A patch of protein made mostly of loops gives a binder no obvious pocket to fill. This site, on a head decoration protein from Gammaproteobacteria, offered small nonpolar side chains, exposed backbone and several aspartates. The chemical problem was to cover the greasy spots while giving the polar groups between them something to replace the water they lost.

The target sequence: MTASSSVTTFSPDNLIAGHTPPIANDTGTLITGQNLARGAVLGRIAASGKLNLCVNTAVDGSDVPVGILVEAIDASAADKICQLYVGGCFHSDELVWDATFNTDPEKVAAFDGTPIVLR

The starting binder, a 67-residue helical miniprotein: MSDEDLLMIVAMLQDVKDDDPKLAAEMKKLNRFNRRNKDPATSREITYTITTMYTEYRAAREAAALQ

Folding the sequences together gives this model.
């Protein structure tokens, strides 16, 4: 392992856009096979109640967003407990979407009726 | 909509999706609205519409298989 000099890279976390509506957190189980970054938009599989990346074309119920992943989680080999935002104000361009969501109106409409607001 | 109705509709979508993806997409659009809808009477009507679409699909599929 090569020792490196200290790296003082500060990339501001711009995911949270404000405090209205207030941030609300929940926990869930990220299903085996997922490896997701902070800000990933999550859906819920109807049969198991487990979370995965929300895929617009999914037919298992996870095509409707239920939250935004708080912290990067690697569930490649096993289910993992994760935290998700279920309410709050977030920067739309900081979210991580599956490629099946192609337009900004489609992304905003996906959160209609939830306590999550995108800016 | 109830969890039971959601599971039923998901099972229907799984059955349709590879054979008639356009129909599956139409059923999904109705169900997506239903996932956020808070009026039970409206939810029941949408669920009825989706199940009717599925019943007609199954009847047509079964008729085609007899030919």
């Amino acid at each position: 392992m090569t020792a490196s000099s200290s790296v003082t890279t500060f990339s501001p976390d711009n995911l949270i856009a404000g405090h209205t509506p207030p941030i609300a957190n929940d926990t869930g189980t990220l299903i085996t096979g997922q490896n997701l970054a902070r800000g990933a938009v999550l859906g819920r599989i109807a049969a198991s109640g487990k979370l995965n990346l929300c895929v617009n074309t999914a037919v298992d119920g996870s095509d409707v967003p239920v939250g935004i992943l708080v912290e990067a989680i690697d569930a490649s080999a096993a289910d993992k407990i994760c935290q998700l935002y279920v309410g709050g104000c977030f920067h739309s361009d900081e979210l991580v979407w599956d490629a099946t969501f192609n337009t900004d109106p489609e992304k905003v409409a996906a959160f209609d009726g939830t306590p999550i607001v995108l800016r | 909509m109830s969890d039971e109705d959601l599971l039923m509709i998901v099972a229907m979508l799984q059955d349709v999706k590879d054979d008639d993806p356009k129909l599956a997409a139409e059923m999904k659009k109705l169900n997506r609205f239903n996932r956020r809808n808070k009026d039970p009477a409206t939810s029941r009507e949408i669920t009825y519409t989706i199940t009717t679409m599925y019943t007609e699909y199954r009847a047509a599929r079964e008729a085609a298989a007899l030919q």

Every structure and binding effect described here was computed, and none was measured. A script chose the swaps, making each variant from the best design so far, which I'll call the template. At the outset, the binder's first helix lay against the target's Ala46, Ala47, Val59 and Asp60, while its second helix presented a row of basic side chains around the target's Asp63.

L7E/K28E touched both helices. The binder's Leu7 had rested on the target's Ala46 and Ala47, and its Lys28 had formed a salt bridge with Asp63 and hydrogen bonds to the backbone of Asn56 and Ala58. For this variant, we'd expect binding to be far weaker than the template's. No reliable bound structure emerged. One glutamate would have faced methyl groups and the other a like charge, so either could have been responsible.

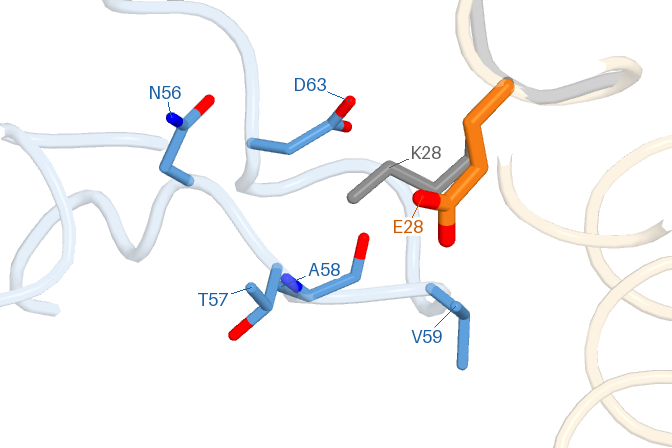
K28E overlaid on the template's pose near Asn56, Ala58 and Asp63, with the old side chain gray, the new one orange and target residues blue. Each close-up shows one of several predicted models, with close polar atoms joined by dashes; a bond that most other predictions lack is treated as absent in the text.

In L13D/K28N/R36Q, Lys28 was replaced along with Leu13, which only grazed the target's Val59, and Arg36, which hydrogen-bonded to the target backbone at Pro65, Ala110 and Asp112. According to the prediction, these swaps made the binder much worse at holding the target. Its placement became uncertain. Trading two long cations for shorter neutral amides, while adding an acid, plausibly suited this aspartate-bearing surface poorly.

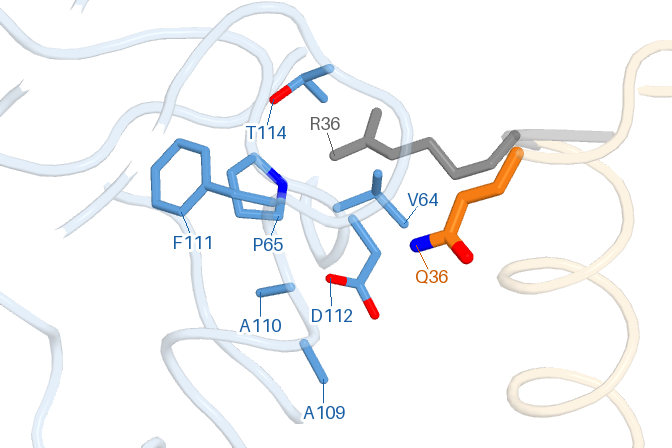
R36Q overlaid on the template's pose, near the target's Pro65, Ala110 and Asp112.

Q14K/K17L stayed within the first helix, where Gln14 brushed the target's Val59 and Asp60 and Lys17 leaned on Val59. With both swaps in place, predicted binding was far weaker than for the template. The model could not settle on a complex. A leucine beside a valine and a lysine near an aspartate sound reasonable, and the old contacts did not explain the loss.

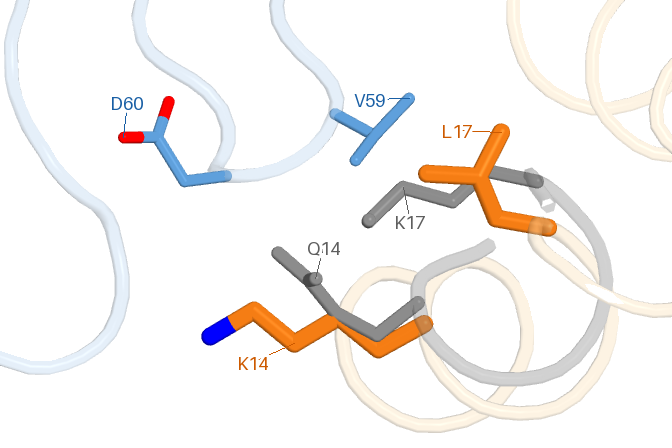
Q14K and K17L beside the target's Val59 and Asp60.

K17E reversed the charge of that same lysine lying against Val59. If it were engineered into this binder, the target would be expected to find it a tighter partner, and the variant became the template. Glu17 still lay against Val59, so its own contacts left the gain unexplained. One turn away, however, the binder's Gln14 now packed against Val59 and hydrogen-bonded to its backbone, which may have reflected a better-seated helix.

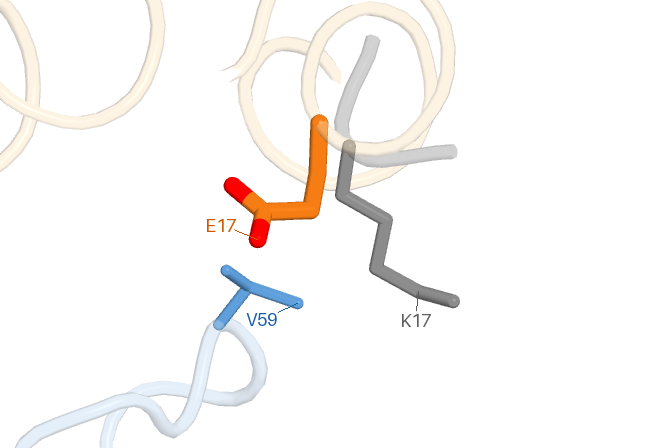
K17E next to the target's Val59.

Q14K/R35A replaced that glutamine together with Arg35, which bonded to the backbone of the target's Gly61, touched Gly61 and Val64, and paired with Asp63. If the binder underwent these swaps, its complex with the target would be predicted to form far less readily. There was no trustworthy pose to inspect. Alanine can supply neither arginine's charge nor its hydrogen bonds, but Q14K had also appeared in an earlier losing variant, so the blame could not be assigned.

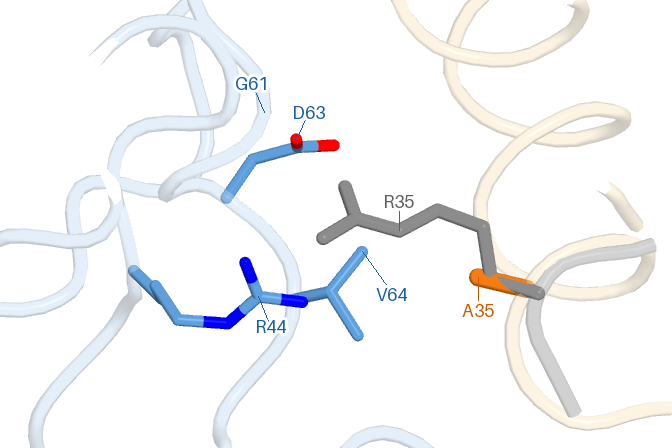
R35A with the target's Gly61, Asp63 and Val64.

Q14E/E17R/R32F altered both Gln14 and Glu17 on the target's Val59, plus Arg32, which hydrogen-bonded to Asn56, formed a salt bridge with Asp63 and lay against Val64. Here we'd expect binding to be much weaker than the template's. The binder found no dependable position. Phenylalanine could not reproduce the polar bonds, glutamate lacked glutamine's donor group, and position 17 was positive again, so all three were suspects.

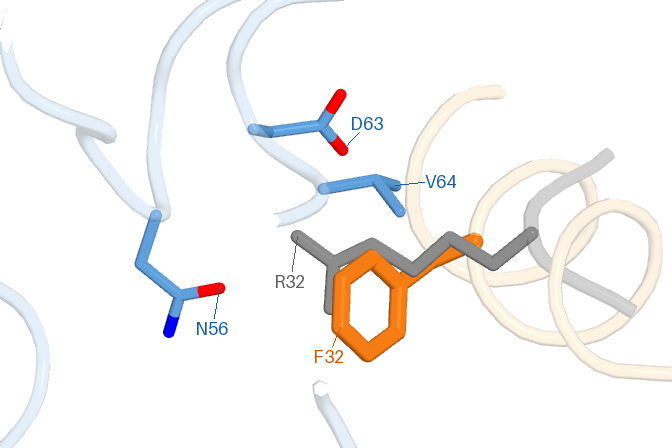
R32F among the target's Asn56, Asp63 and Val64.

L7Q changed only the leucine covering the target's Ala46 and Ala47. According to the prediction, it made the binder far worse at holding the target, and no convincing complex was found. Glutamine is close to leucine in size and carries no net charge, which suggested that the alanine pair needed a nonpolar cover.

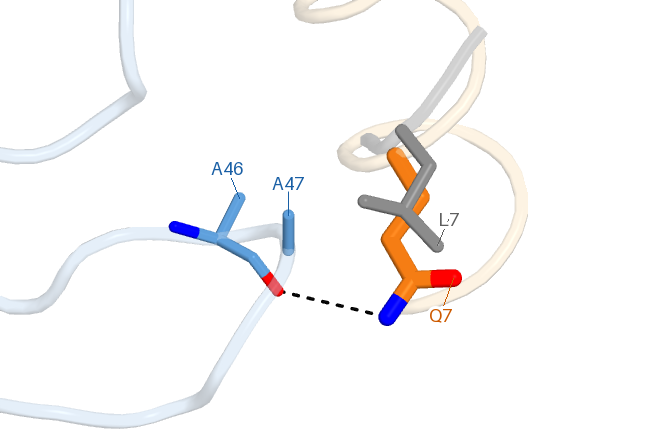
L7Q facing the target's Ala46 and Ala47.

D3R/K28L/E62A involved one swap in each helix. The binder's Asp3 and Glu62 had no lasting contact with the target, while Lys28 still held Asp63 and the backbone of Asn56 and Ala58. With these in place, modelled binding was stronger than for the template, and all three were carried forward. Arg3 reached the backbone of the target's Ala46, Leu28 nestled against Thr57 and Asp63, and Ala62 stayed clear. The binder's Arg36 also shifted, exchanging its earlier backbone bonds for one to Ala109 and settling against Ala110 and Asp112.

No single swap could take the credit, but the salt bridge at position 28 was evidently dispensable in this setting. Perhaps the binder's Arg32 and Arg35 offered enough positive charge nearby, leaving leucine free to cover the threonine.

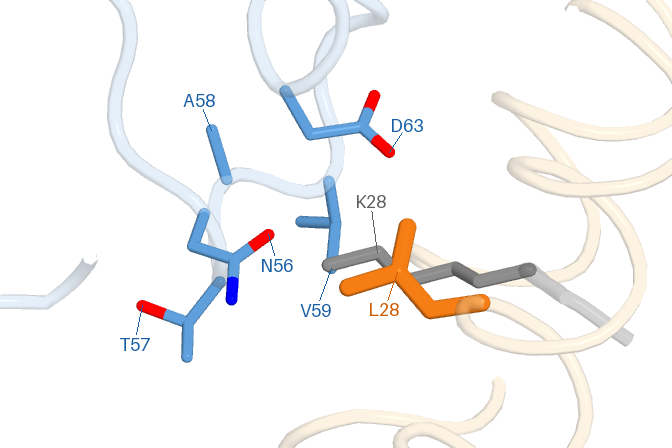
K28L near the target's Thr57 and Asp63.

R3D/R35Q restored the original aspartate in place of the arginine bonded to the target's Ala46, and replaced the arginine engaging Gly61, Asp63 and Val64. The target would be expected to find this binder a much looser partner. No bound arrangement could be trusted. Earlier templates had managed with Asp3, so suspicion fell more on losing Arg35 and its salt bridge, though that swap was never tested alone.

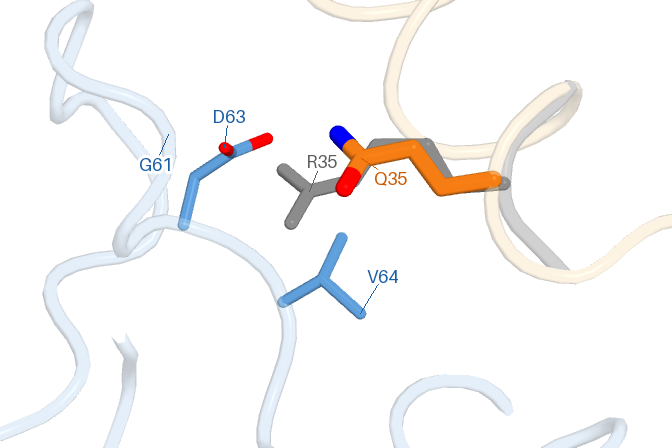
R35Q overlaid on the template's pose, beside the target's Gly61, Asp63 and Val64.

K22E/R32K changed two residues of the second helix. Lys22 made no steady contact. Arg32 bonded to the backbone of the target's Asn56 and touched Asp63 and Val64, though in this template its salt bridge went to Glu106. After these swaps, the complex was predicted to form more readily, and the pair entered the template. Lys32 formed a salt bridge with Asp63, hydrogen-bonded to the backbone of both Asn56 and Asp63 and to the Asn56 side chain, and kept touching Val64. Its compact ammonium group probably fitted this cluster of oxygens well, although Glu22, still off the interface, might have contributed indirectly.

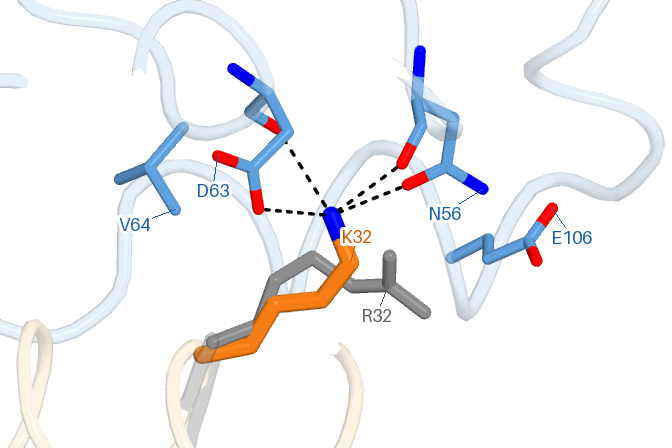
R32K with the target's Asn56, Asp63, Val64 and Glu106.

D39S fell in the binder's loop after the second helix, where the aspartate had no persistent target contact. For this variant, we'd expect binding on par with the template's. The serine made no contact either, which likely explained the indifference, and the swap was not kept.

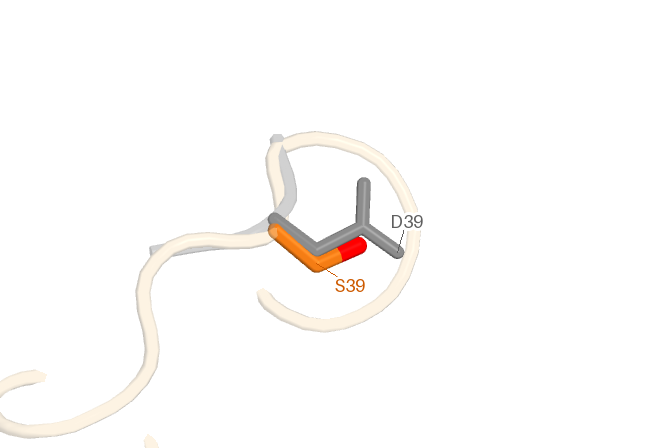
D39S, with no target residue close enough to draw.

D39S/I46L combined that loop swap with one at the binder's Ile46, a third-helix residue that also did not engage the target. According to the prediction, the binder was no better or worse at holding on. Neither new residue reached the interface, and exchanging one leucine isomer for another presumably disturbed little.

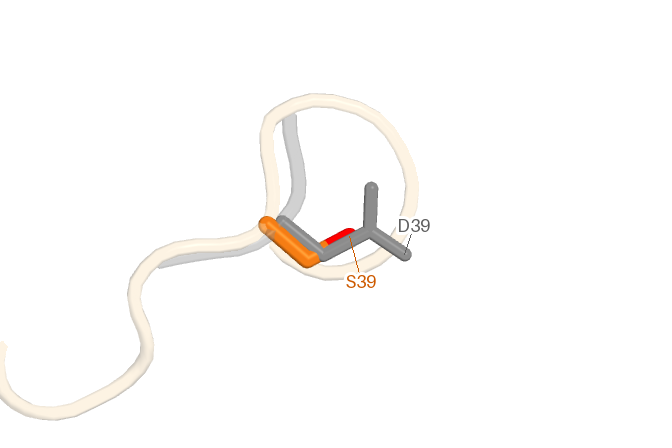
D39S from the D39S/I46L variant, with no target residue in range.

D39S/A41E paired the loop swap with one at the binder's Ala41, which sat early in the third helix without a steady target contact. With both in place, computed binding was about the same as for the template, which was retained. Both side chains stayed off the target, so moving a negative charge along this stretch apparently mattered little.

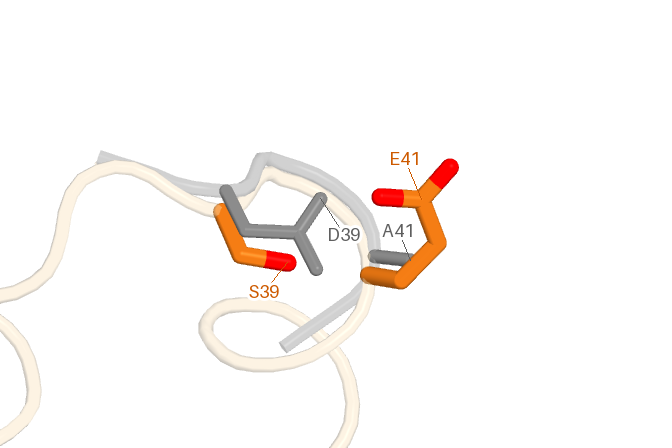
D39S and A41E, with no target residue near enough to show.

L7K/Q14L/L28Q reversed the polarity of three binder residues: Leu7 on the target's alanine pair, Gln14 on Val59, and Leu28 on Thr57 and Asp63. The target would be expected to find the result a far looser partner. Lys7 still lay on the alanines, but Leu14 had no backbone bond and only skimmed Val59, while Gln28 bonded to the Ala58 backbone and Asp63 instead of covering Thr57. Elsewhere, the binder's Leu13 left Val59, and Arg3 and Lys32 lost backbone bonds to Ala47 and Asp63, respectively. The new hydrogen bonds and some extra packing seemingly could not repay these losses.

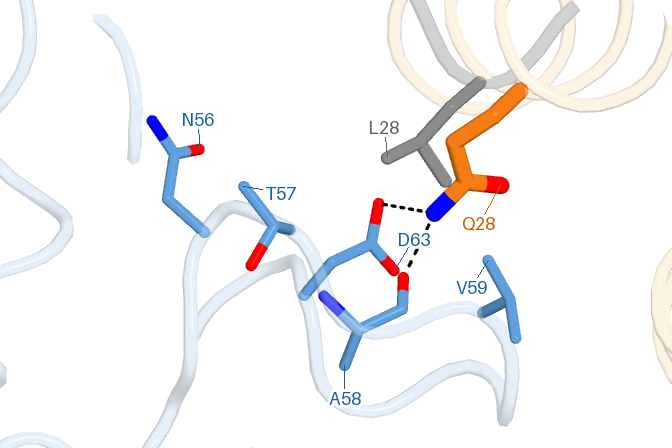
L28Q near the target's Thr57, Ala58 and Asp63.

L28Y/R36L replaced the leucine on the target's Thr57 and Asp63, and the arginine that bonded to Ala109 and lay against Ala110 and Asp112. If the binder underwent these swaps, the complex would be predicted to form much less readily. Tyr28 looked well connected, touching Thr57 and Val59 and hydrogen-bonding to Asp63 and the Asn56 backbone. Leu36, however, reached only Val64, and the first helix lost Arg3's bond to Ala47, Leu13's contact with Val59 and Gln14's bond to it. Giving up the Ala109 region may have been the cost, or the bulky ring may have nudged the binder out of position.

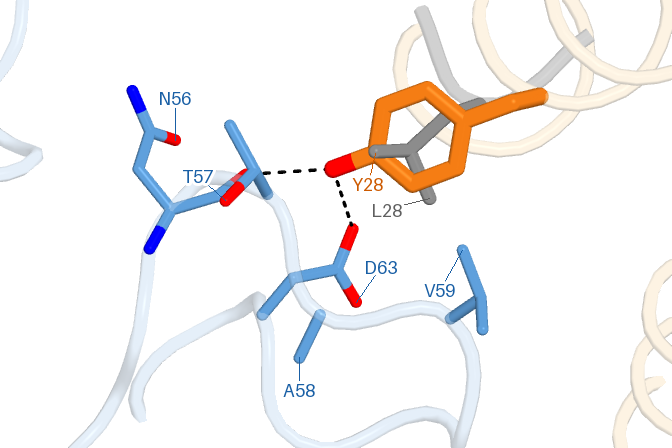
L28Y among the target's Asn56, Thr57, Val59 and Asp63.

E45R reversed a charge on the binder's third helix, where Glu45 had no regular contact with the target. We'd expect this variant to bind on par with the template, and it was not adopted. Arg45 did not engage the target either, suggesting that positive charge this far from the site had little to offer.

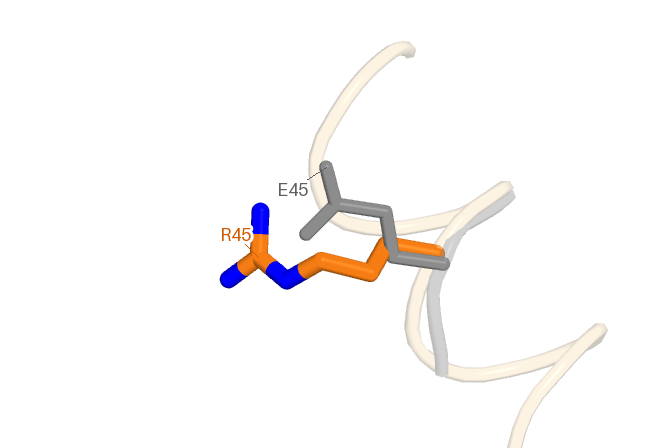
E45R, with no target residue within drawing distance.

The best design overall was therefore the one reached with K22E/R32K, carrying D3R/K17E/K22E/K28L/R32K/E62A relative to the start. It had a confidently modelled interface and was predicted to bind far better than the starting binder.

Its sequence: MSREDLLMIVAMLQDVEDDDPELAAEMLKLNKFNRRNKDPATSREITYTITTMYTEYRAARAAAALQ

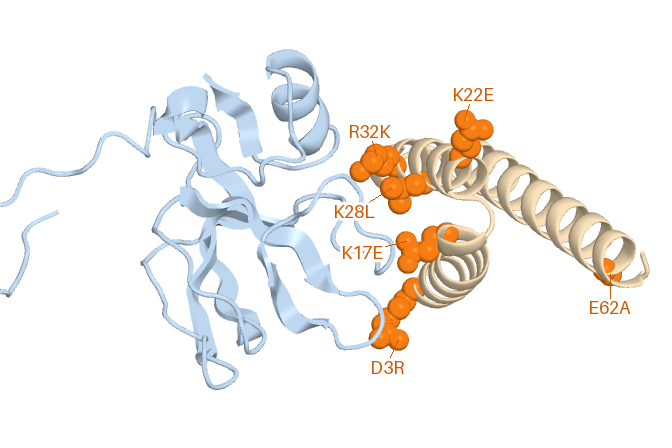
The whole final complex, with the target pale blue, the binder pale orange and the side chains that differ from the start as orange spheres.

Along the binder's first helix, the predictions favored a nonpolar Leu7 over the target's Ala46 and Ala47, flanked by Leu6 and by Arg3 bonding to the backbone there. Val10 lay on Asp60, while Leu13, Gln14 and Glu17 gathered around Val59, with glutamine supplying a backbone hydrogen bond and glutamate preferred to lysine at 17. Along the second helix, they favored leucine at 28 against Thr57, followed by long, positive hydrogen-bond donors: Lys32 for Asn56 and Asp63, Arg35 for Gly61 and Asp63, and Arg36 for the Ala109 to Asp112 stretch. The binder's Lys38 added a backbone bond to Gly113.

The clearest thing to avoid was a polar residue at position 7. Every variant that replaced Gln14, Arg35 or Arg36, or removed the charge at 32, also had much weaker predicted binding, though always in company with other swaps. The changes tried at binder positions 39, 41, 45 and 46 made little predicted difference. What the predictions favored was nonpolar cover on the target's small greasy patches, with positive side chains placed where they could reach Asp63 and the exposed loop backbone.